The target was a tetratricopeptide repeat protein from Calditrichota, possibly a single domain of it, and the binder was a 90-residue minibinder.

Target sequence: MSEMLGNRYFLARQFDKALQYFETALEQAPDNYRIKKRLIICYVYVGQIERALSFFYDIVKVDPFIIINTDPYYDDCPCLDMIPDWESRLNGEASKKEIYETLGMLYLFCERKKSIEYFRKALNETSYKATINSILKRLNALNTMKSHL

Starting binder: MSRRLTREEREELMKEVYRRFSRVLIPLMARALELGDDELMRELIYFRHSFKKRLRELMRSPESTEEDFEELLREAMEILEEFAERIERQ

Predicted complex (target, then binder):
Amino acid sequence: MSEMLGNRYFLARQFDKALQYFETALEQAPDNYRIKKRLIICYVYVGQIERALSFFYDIVKVDPFIIINTDPYYDDCPCLDMIPDWESRLNGEASKKEIYETLGMLYLFCERKKSIEYFRKALNETSYKATINSILKRLNALNTMKSHL
Amino acid sequence: MSRRLTREEREELMKEVYRRFSRVLIPLMARALELGDDELMRELIYFRHSFKKRLRELMRSPESTEEDFEELLREAMEILEEFAERIERQ
């Protein structure tokens, strides 16, 4: 099964291979949010930030808790490893557009406040203002919402 | 004076222990995938799940000590070494 192999490669941190299997599995199940969630990480890894943002927005429109409820330590989310690498790029690159967009996405897996902070920074430079404003509106509304039982 | 670890201290120990475990486990999973050994891969996935469950139980117990966390990790590392030896025999 393509999803099963995608998950195995994902656990082994072979994201380029996981990506191929997840794309195949998604063709058979286009609304599988487990696959879309992991595809965000795979697309960030291979540098396809626009595609990562598209899947991220699809999830946030439906239910941002699909990402927020990730346990980075128990679910073996690679965001903890990827975040320092992306943050180090802020010191050396002239254009910070994709860095802010990427950190906004990655931080939602582990720290909502920093996700919001980075998406706000992205608004100054992004080509995707409408999308990022919609993400921020959705995430900021959570301040008045409680977790489900 | 003997003192219990706080919940925050237990959470930090849990995170550190799991990180150390994962650093050894992930290469073994990559080797199992390279070999195409589906049974070995299933056993590694099951062991990962079992270890995470025991680690969470330690974190939730207010009586858990640093030694309890280190002993759990030591036991897990012995088992991971056995997995590594199976891989080397292939």

The target's site had two parts: a helical patch of Arg8, Tyr9, Leu11 and Ala12, bordered by loop residues Arg13 and Gln14, and an aromatic pair, Tyr73 and Tyr74, flanked by the acidic Asp71 and Asp76. All structures and binding effects described here were predicted by computation, not measured in a laboratory.

Each mutant was built on and compared with the working design, the best binder up to that point. Swaps always refer to binder residues.

## Mutant 1: L13A and D38N

Carrying L13A and D38N, the binder was predicted to attach about as firmly as before. Position 13 in helix 1 had no steady target contact with either side chain. In helix 2, Asp38 had formed a salt bridge with the target's Arg8, which neutral Asn38 only grazed, and binder Met14 also lost its contact with target Tyr74. Neither swap was kept.

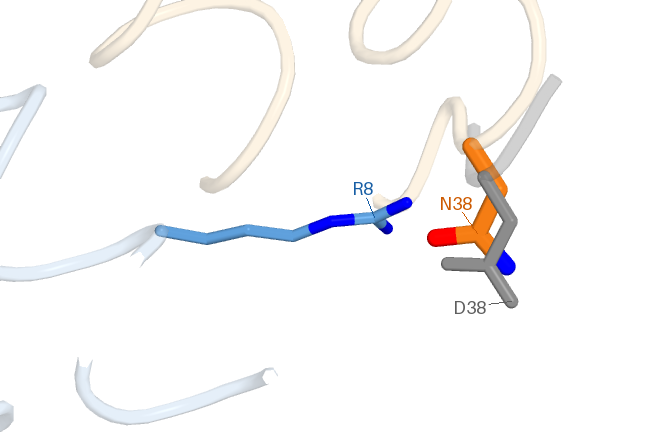
D38N beside target Arg8, with the old side chain in gray, the new one in orange and the target in blue. Here and below, any dashes link polar atoms that lie close in one sampled model; some don't hold up in repeat predictions, and the text doesn't count them.

## Mutant 2: Y18F and R19F

For Y18F with R19F, the computed verdict was a roughly equivalent binder, so the working design stayed. Tyr18 in helix 1 had rested against target Tyr73 and Asp76, hydrogen-bonding to the latter. Phe18, lacking the hydroxyl, only brushed them, while Phe19 made glancing contact with target Asp81. The contacts did not explain why this loss was tolerated.

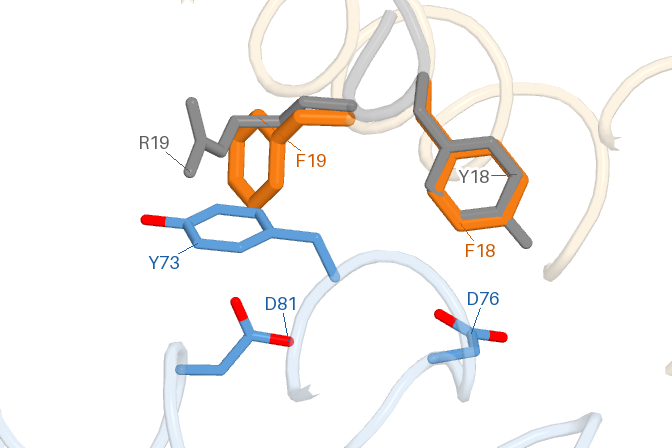
Y18F and R19F with target Tyr73, Asp76 and Asp81.

## Mutant 3: R19Q and D38G

Introducing R19Q and D38G lowered predicted affinity, and both were dropped. Position 19 had no steady contact either way. Gly38 gave up the salt bridge to target Arg8, and binder Met14 left target Tyr74. Mutant 1 had tolerated those same losses, so glycine's tendency to destabilize helices may have mattered, although Gln19 could not be excluded.

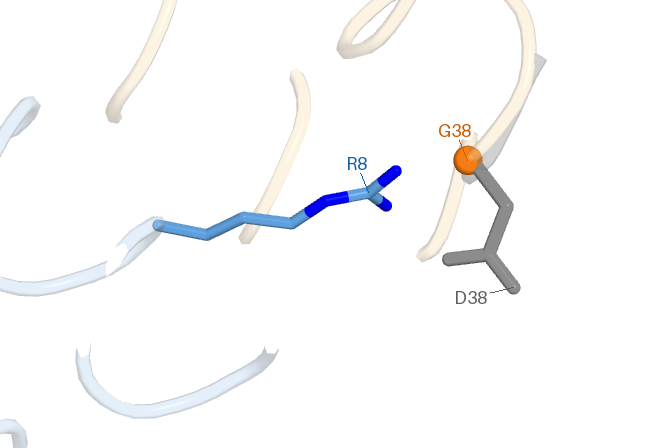
D38G beside target Arg8.

## Mutant 4: M14F and L33Y

Adding M14F and L33Y was expected to make binding far weaker, and the pair was discarded. In helix 1, Met14 had leaned on target Tyr74, and Leu33 on target Arg8 and Tyr9. The mutant could not be placed reliably on the target, so its contacts were unknown. Either bulky ring might have crowded the interface.

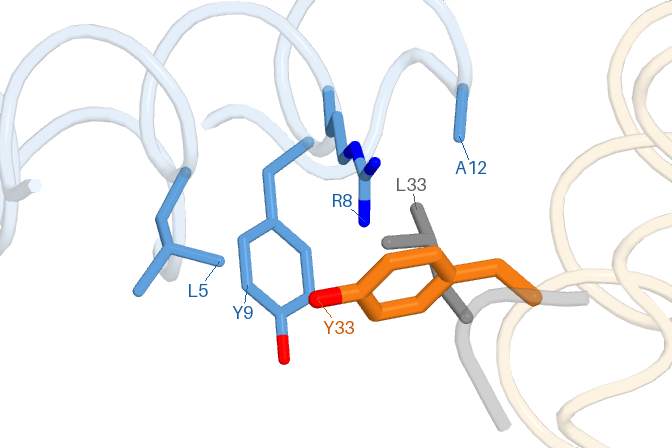
L33Y among target Leu5, Arg8, Tyr9 and Ala12.

## Mutant 5: M14Y and H49E

With M14Y and H49E, the binder was predicted to attach more firmly, and it became the working design. Where Met14 had simply touched target Tyr74, Tyr14 hydrogen-bonded to that residue's backbone and lay against target Tyr73. Position 49 in helix 2 had no steady contact before or after. Tyrosine's combination of ring and hydroxyl offered the likelier explanation, but neither swap was tested alone.

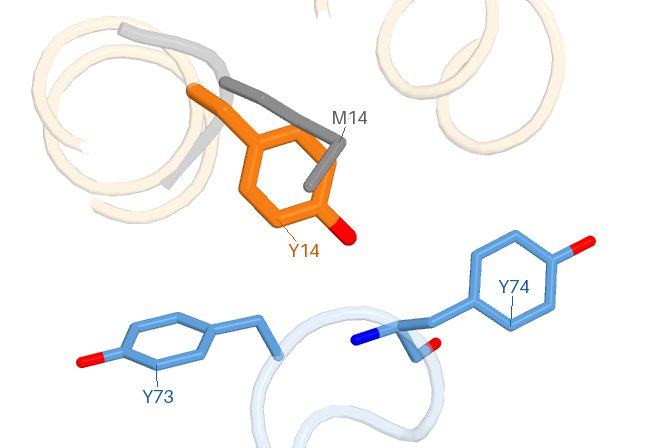
M14Y with target Tyr73 and Tyr74.

## Mutant 6: I26V and R48H

The computed verdict on I26V with R48H was an improved binder, and both were carried forward. The smaller Val26 in helix 1 preserved the packing against target Ala12 and Arg13. In helix 2, His48 replaced arginine's salt bridge to target Asp76 with a hydrogen bond.

Neighbors shifted too. Binder Tyr18 gained a hydrogen bond to the backbone of target Tyr73, while binder Tyr14 lost its backbone bond. At target Asp76, the binder's Lys52 took over packing from Tyr18, and Glu49 brought a like charge close. The benefit may have come from this wider resettling.

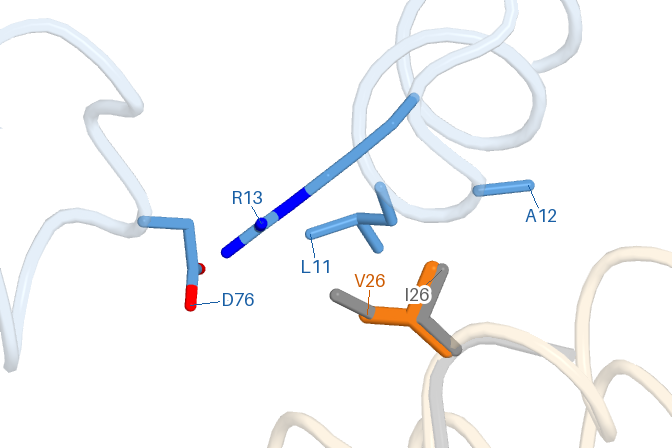
I26V with target Leu11, Ala12, Arg13 and Asp76.

## Mutant 7: Y14F and L33V

Introducing Y14F and L33V sharply lowered predicted affinity, and neither was kept. In the working design, Tyr14 now hydrogen-bonded to target Asp71 and packed against both it and Tyr73; Phe14 retained only Tyr73. The shorter Val33 reached target Tyr9 but no longer Arg8.

Binder Val26, Ile45 and His48 also lost contacts, though Arg56 gained a salt bridge to target Asp71. The missing hydroxyl, the shorter reach at position 33, or both could have been responsible.

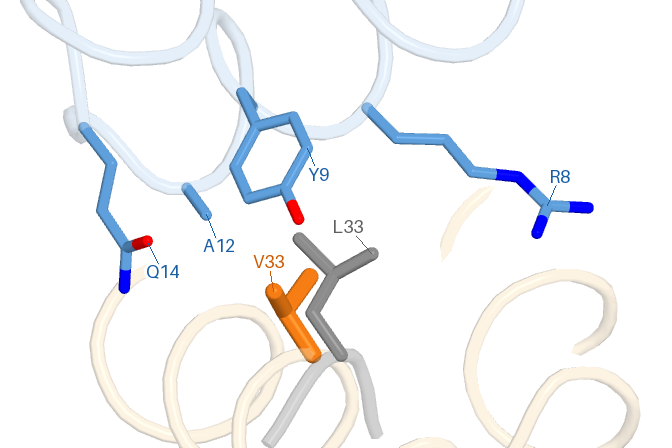
L33V among target Arg8, Tyr9, Ala12 and Gln14.

## Mutant 8: E49P and K53Y

Adding E49P and K53Y made modelled binding far weaker, so both were dropped. Pro49 removed a negative charge near target Asp76, but binder His48 lost its hydrogen bond to that aspartate and Lys52 its salt bridge. Tyr53 only skimmed target Tyr74, where Lys53 had packed. Proline, which cannot donate a backbone hydrogen bond, plausibly distorted helix 2.

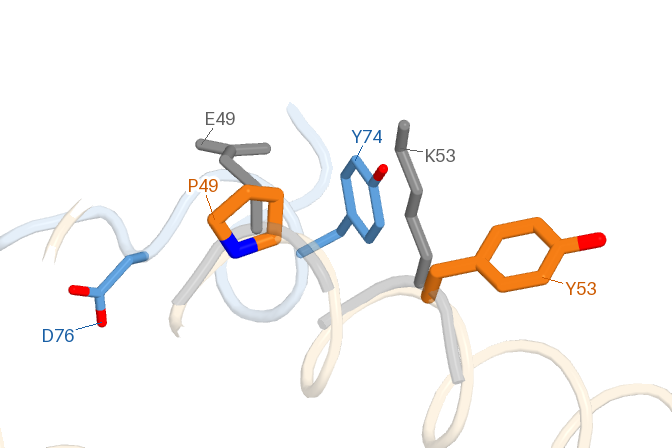
K53Y and E49P with target Tyr74 and Asp76.

## Mutant 9: R19E and R42S

Carrying R19E and R42S, the binder was expected to hold on about equally well, and the working design stood. Glu19 settled against target Tyr73, which Arg19 had hardly reached. In helix 2, Ser42 replaced a positive charge near target Arg8 with a hydrogen bond to it, and Arg56 gained a hydrogen bond to target Tyr74. These attractive-looking contacts brought no clear benefit.

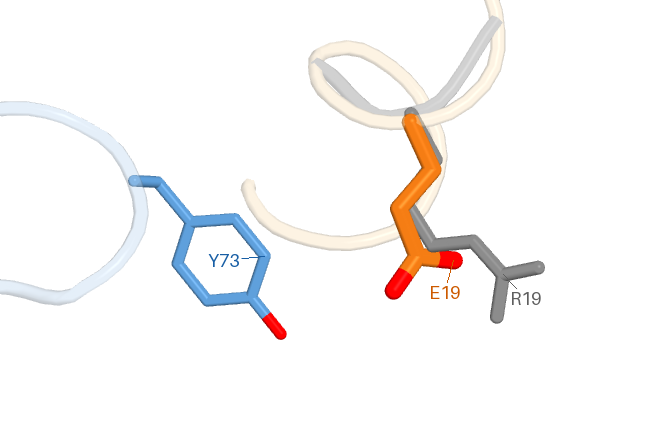
R19E beside target Tyr73.

## Mutant 10: R19E and E57S

For R19E with E57S, the prediction was an essentially equivalent binder, and neither swap was adopted. Glu19 again lay against target Tyr73, and binder Arg56 again hydrogen-bonded to target Tyr74. Position 57 in helix 2 made no lasting contact in either form.

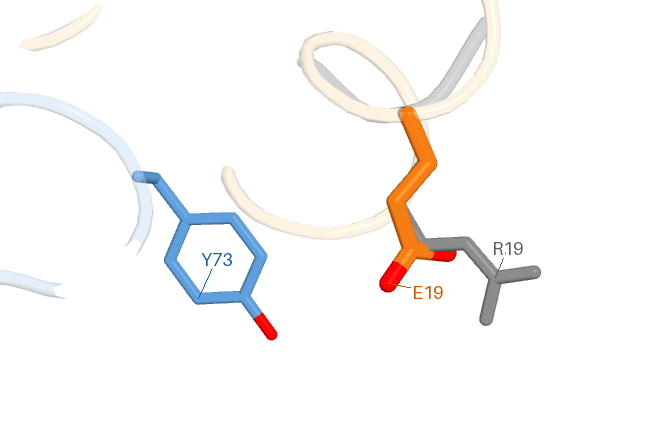
R19E and the target's Tyr73.

## Mutant 11: R19E and D38N

Introducing R19E and D38N left predicted affinity about level and the working design unchanged. Glu19 gained its packing against target Tyr73, while Asn38 lost the salt bridge to target Arg8. The effects might have cancelled, but earlier pairings suggested that both were small.

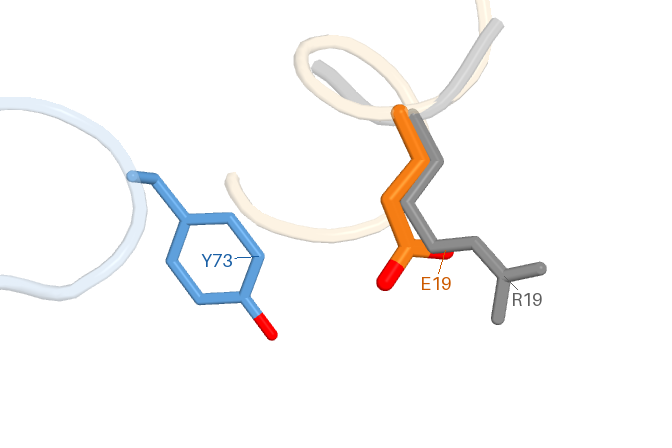
The R19E swap near target Tyr73.

## Mutant 12: R42S and E63G

Adding R42S and E63G made little difference to computed binding, and the pair was set aside. Ser42 again exchanged a like-charge encounter with target Arg8 for a hydrogen bond, while loop position 63 had no steady contact before or after. Relieving that repulsion appeared insufficient here.

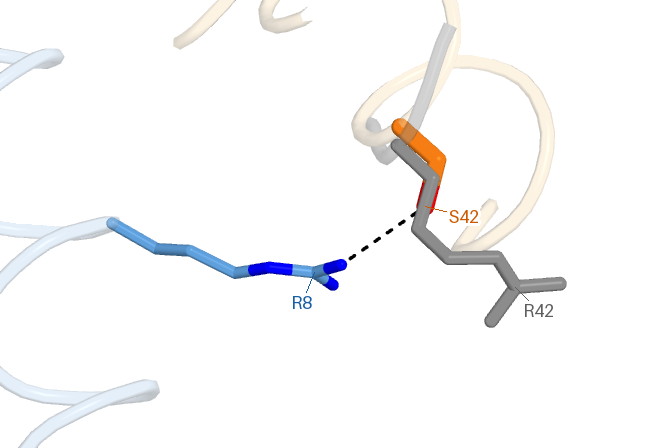
R42S beside target Arg8.

## Mutant 13: S22N and K52E

With S22N and K52E, the binder was predicted to attach far less firmly, and both were rejected. Ser22 in helix 1 had hydrogen-bonded to target Arg13. Lys52 in helix 2 had lain against target Tyr74 and Asp76, bonding to the former's backbone and forming a salt bridge with the latter. No trustworthy arrangement emerged for the mutant complex. Repulsion between Glu52 and target Asp76 was a plausible cause, though Asn22 may have contributed.

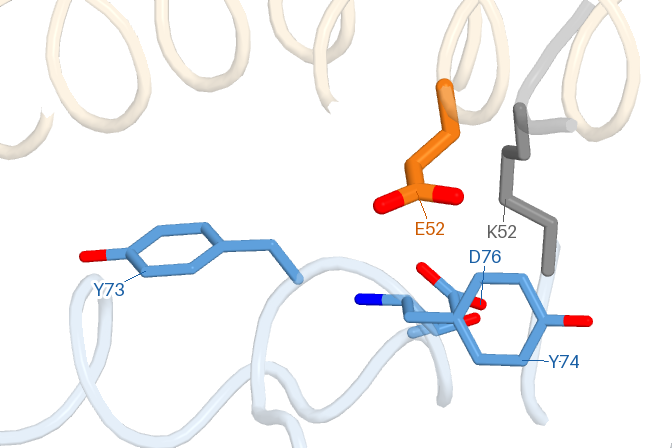
K52E with target Tyr73, Tyr74 and Asp76.

## Mutant 14: F21K and R42S

The computed verdict on F21K with R42S was an improved binder, which became the working design. Ser42 made its hydrogen bond to target Arg8, and binder His48 gained packing against target Asp76. Neither Phe21 nor Lys21, in helix 1, steadily touched the target. Since R42S had made little difference in other pairs, Lys21 or the combination probably mattered, for reasons the contacts left unclear.

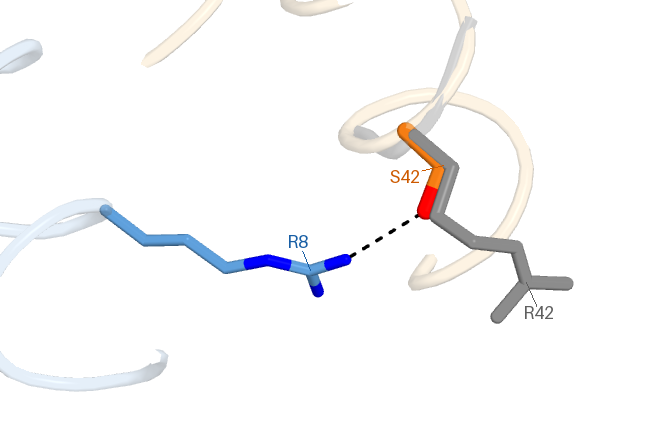
R42S and the target's Arg8.

## Mutant 15: M1G and D38N

Introducing M1G and D38N kept predicted affinity about the same, and neither was retained. Position 1, in the binder's terminal loop, had no steady contact either way. Asn38 once more surrendered the salt bridge to target Arg8 without evident cost.

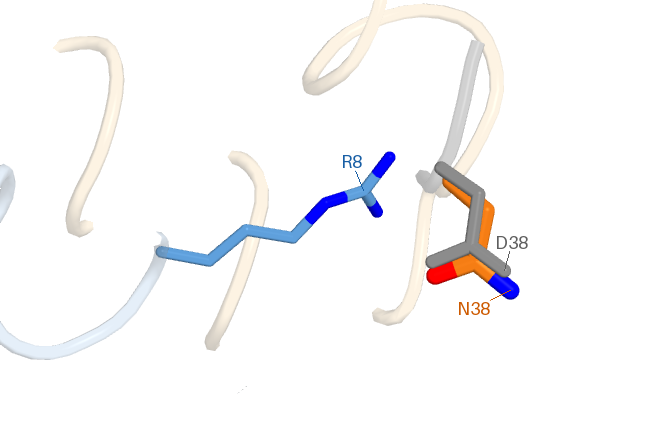
D38N beside target Arg8.

## Mutant 16: D38Q and K52N

Adding D38Q and K52N was expected to weaken binding, and both were dropped. Gln38 hydrogen-bonded to target Arg8 and Asn52 to target Asp76, each replacing a salt bridge. Asn52 still touched target Tyr74 but no longer bonded to its backbone, and binder His48 replaced Ile45 against target Leu11. Because neutral asparagine had been tolerated at position 38, losing Lys52 seemed the likelier cause.

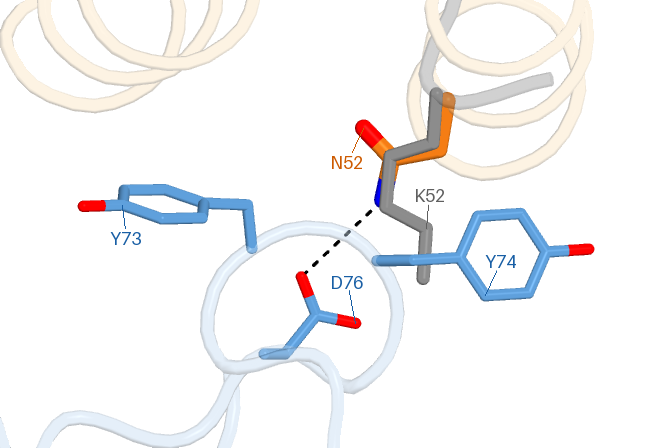
K52N with target Tyr73, Tyr74 and Asp76.

## The resulting design

Mutant 14 was the best overall. It carried M14Y, F21K, I26V, R42S, R48H and H49E, had a confidently modelled interface, and was predicted to bind far better than the starting design.

Final binder: MSRRLTREEREELYKEVYRRKSRVLVPLMARALELGDDELMSELIYFHESFKKRLRELMRSPESTEEDFEELLREAMEILEEFAERIERQ

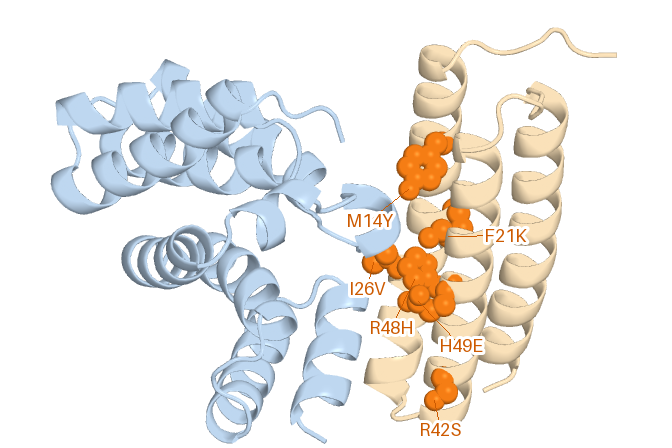
The whole final complex, with the target in pale blue, the binder in pale orange and side chains that differ from the start as orange spheres.

## What the predictions favored

Around the target's Asp71, Tyr73, Tyr74 and Asp76, the predictions favored binder side chains that both packed and hydrogen-bonded: tyrosine at 14, histidine at 48 and a long, positive lysine at 52. Binder Lys15, Tyr18 and Arg56 supported them, although phenylalanine was tolerated at 18.

Against the target's helical patch, they favored hydrophobic binder residues, namely Val26, Met29, Leu33, Met41 and Ile45. Near target Arg8, aspartate or asparagine served at 38, and a small, polar serine at 42 helped when paired with Lys21.

Because swaps came in pairs, the changes to avoid remained suspects: phenylalanine at 14, tyrosine or valine at 33, loss or reversal of the charge at 52, and helix-weakening residues such as glycine at 38 or proline at 49.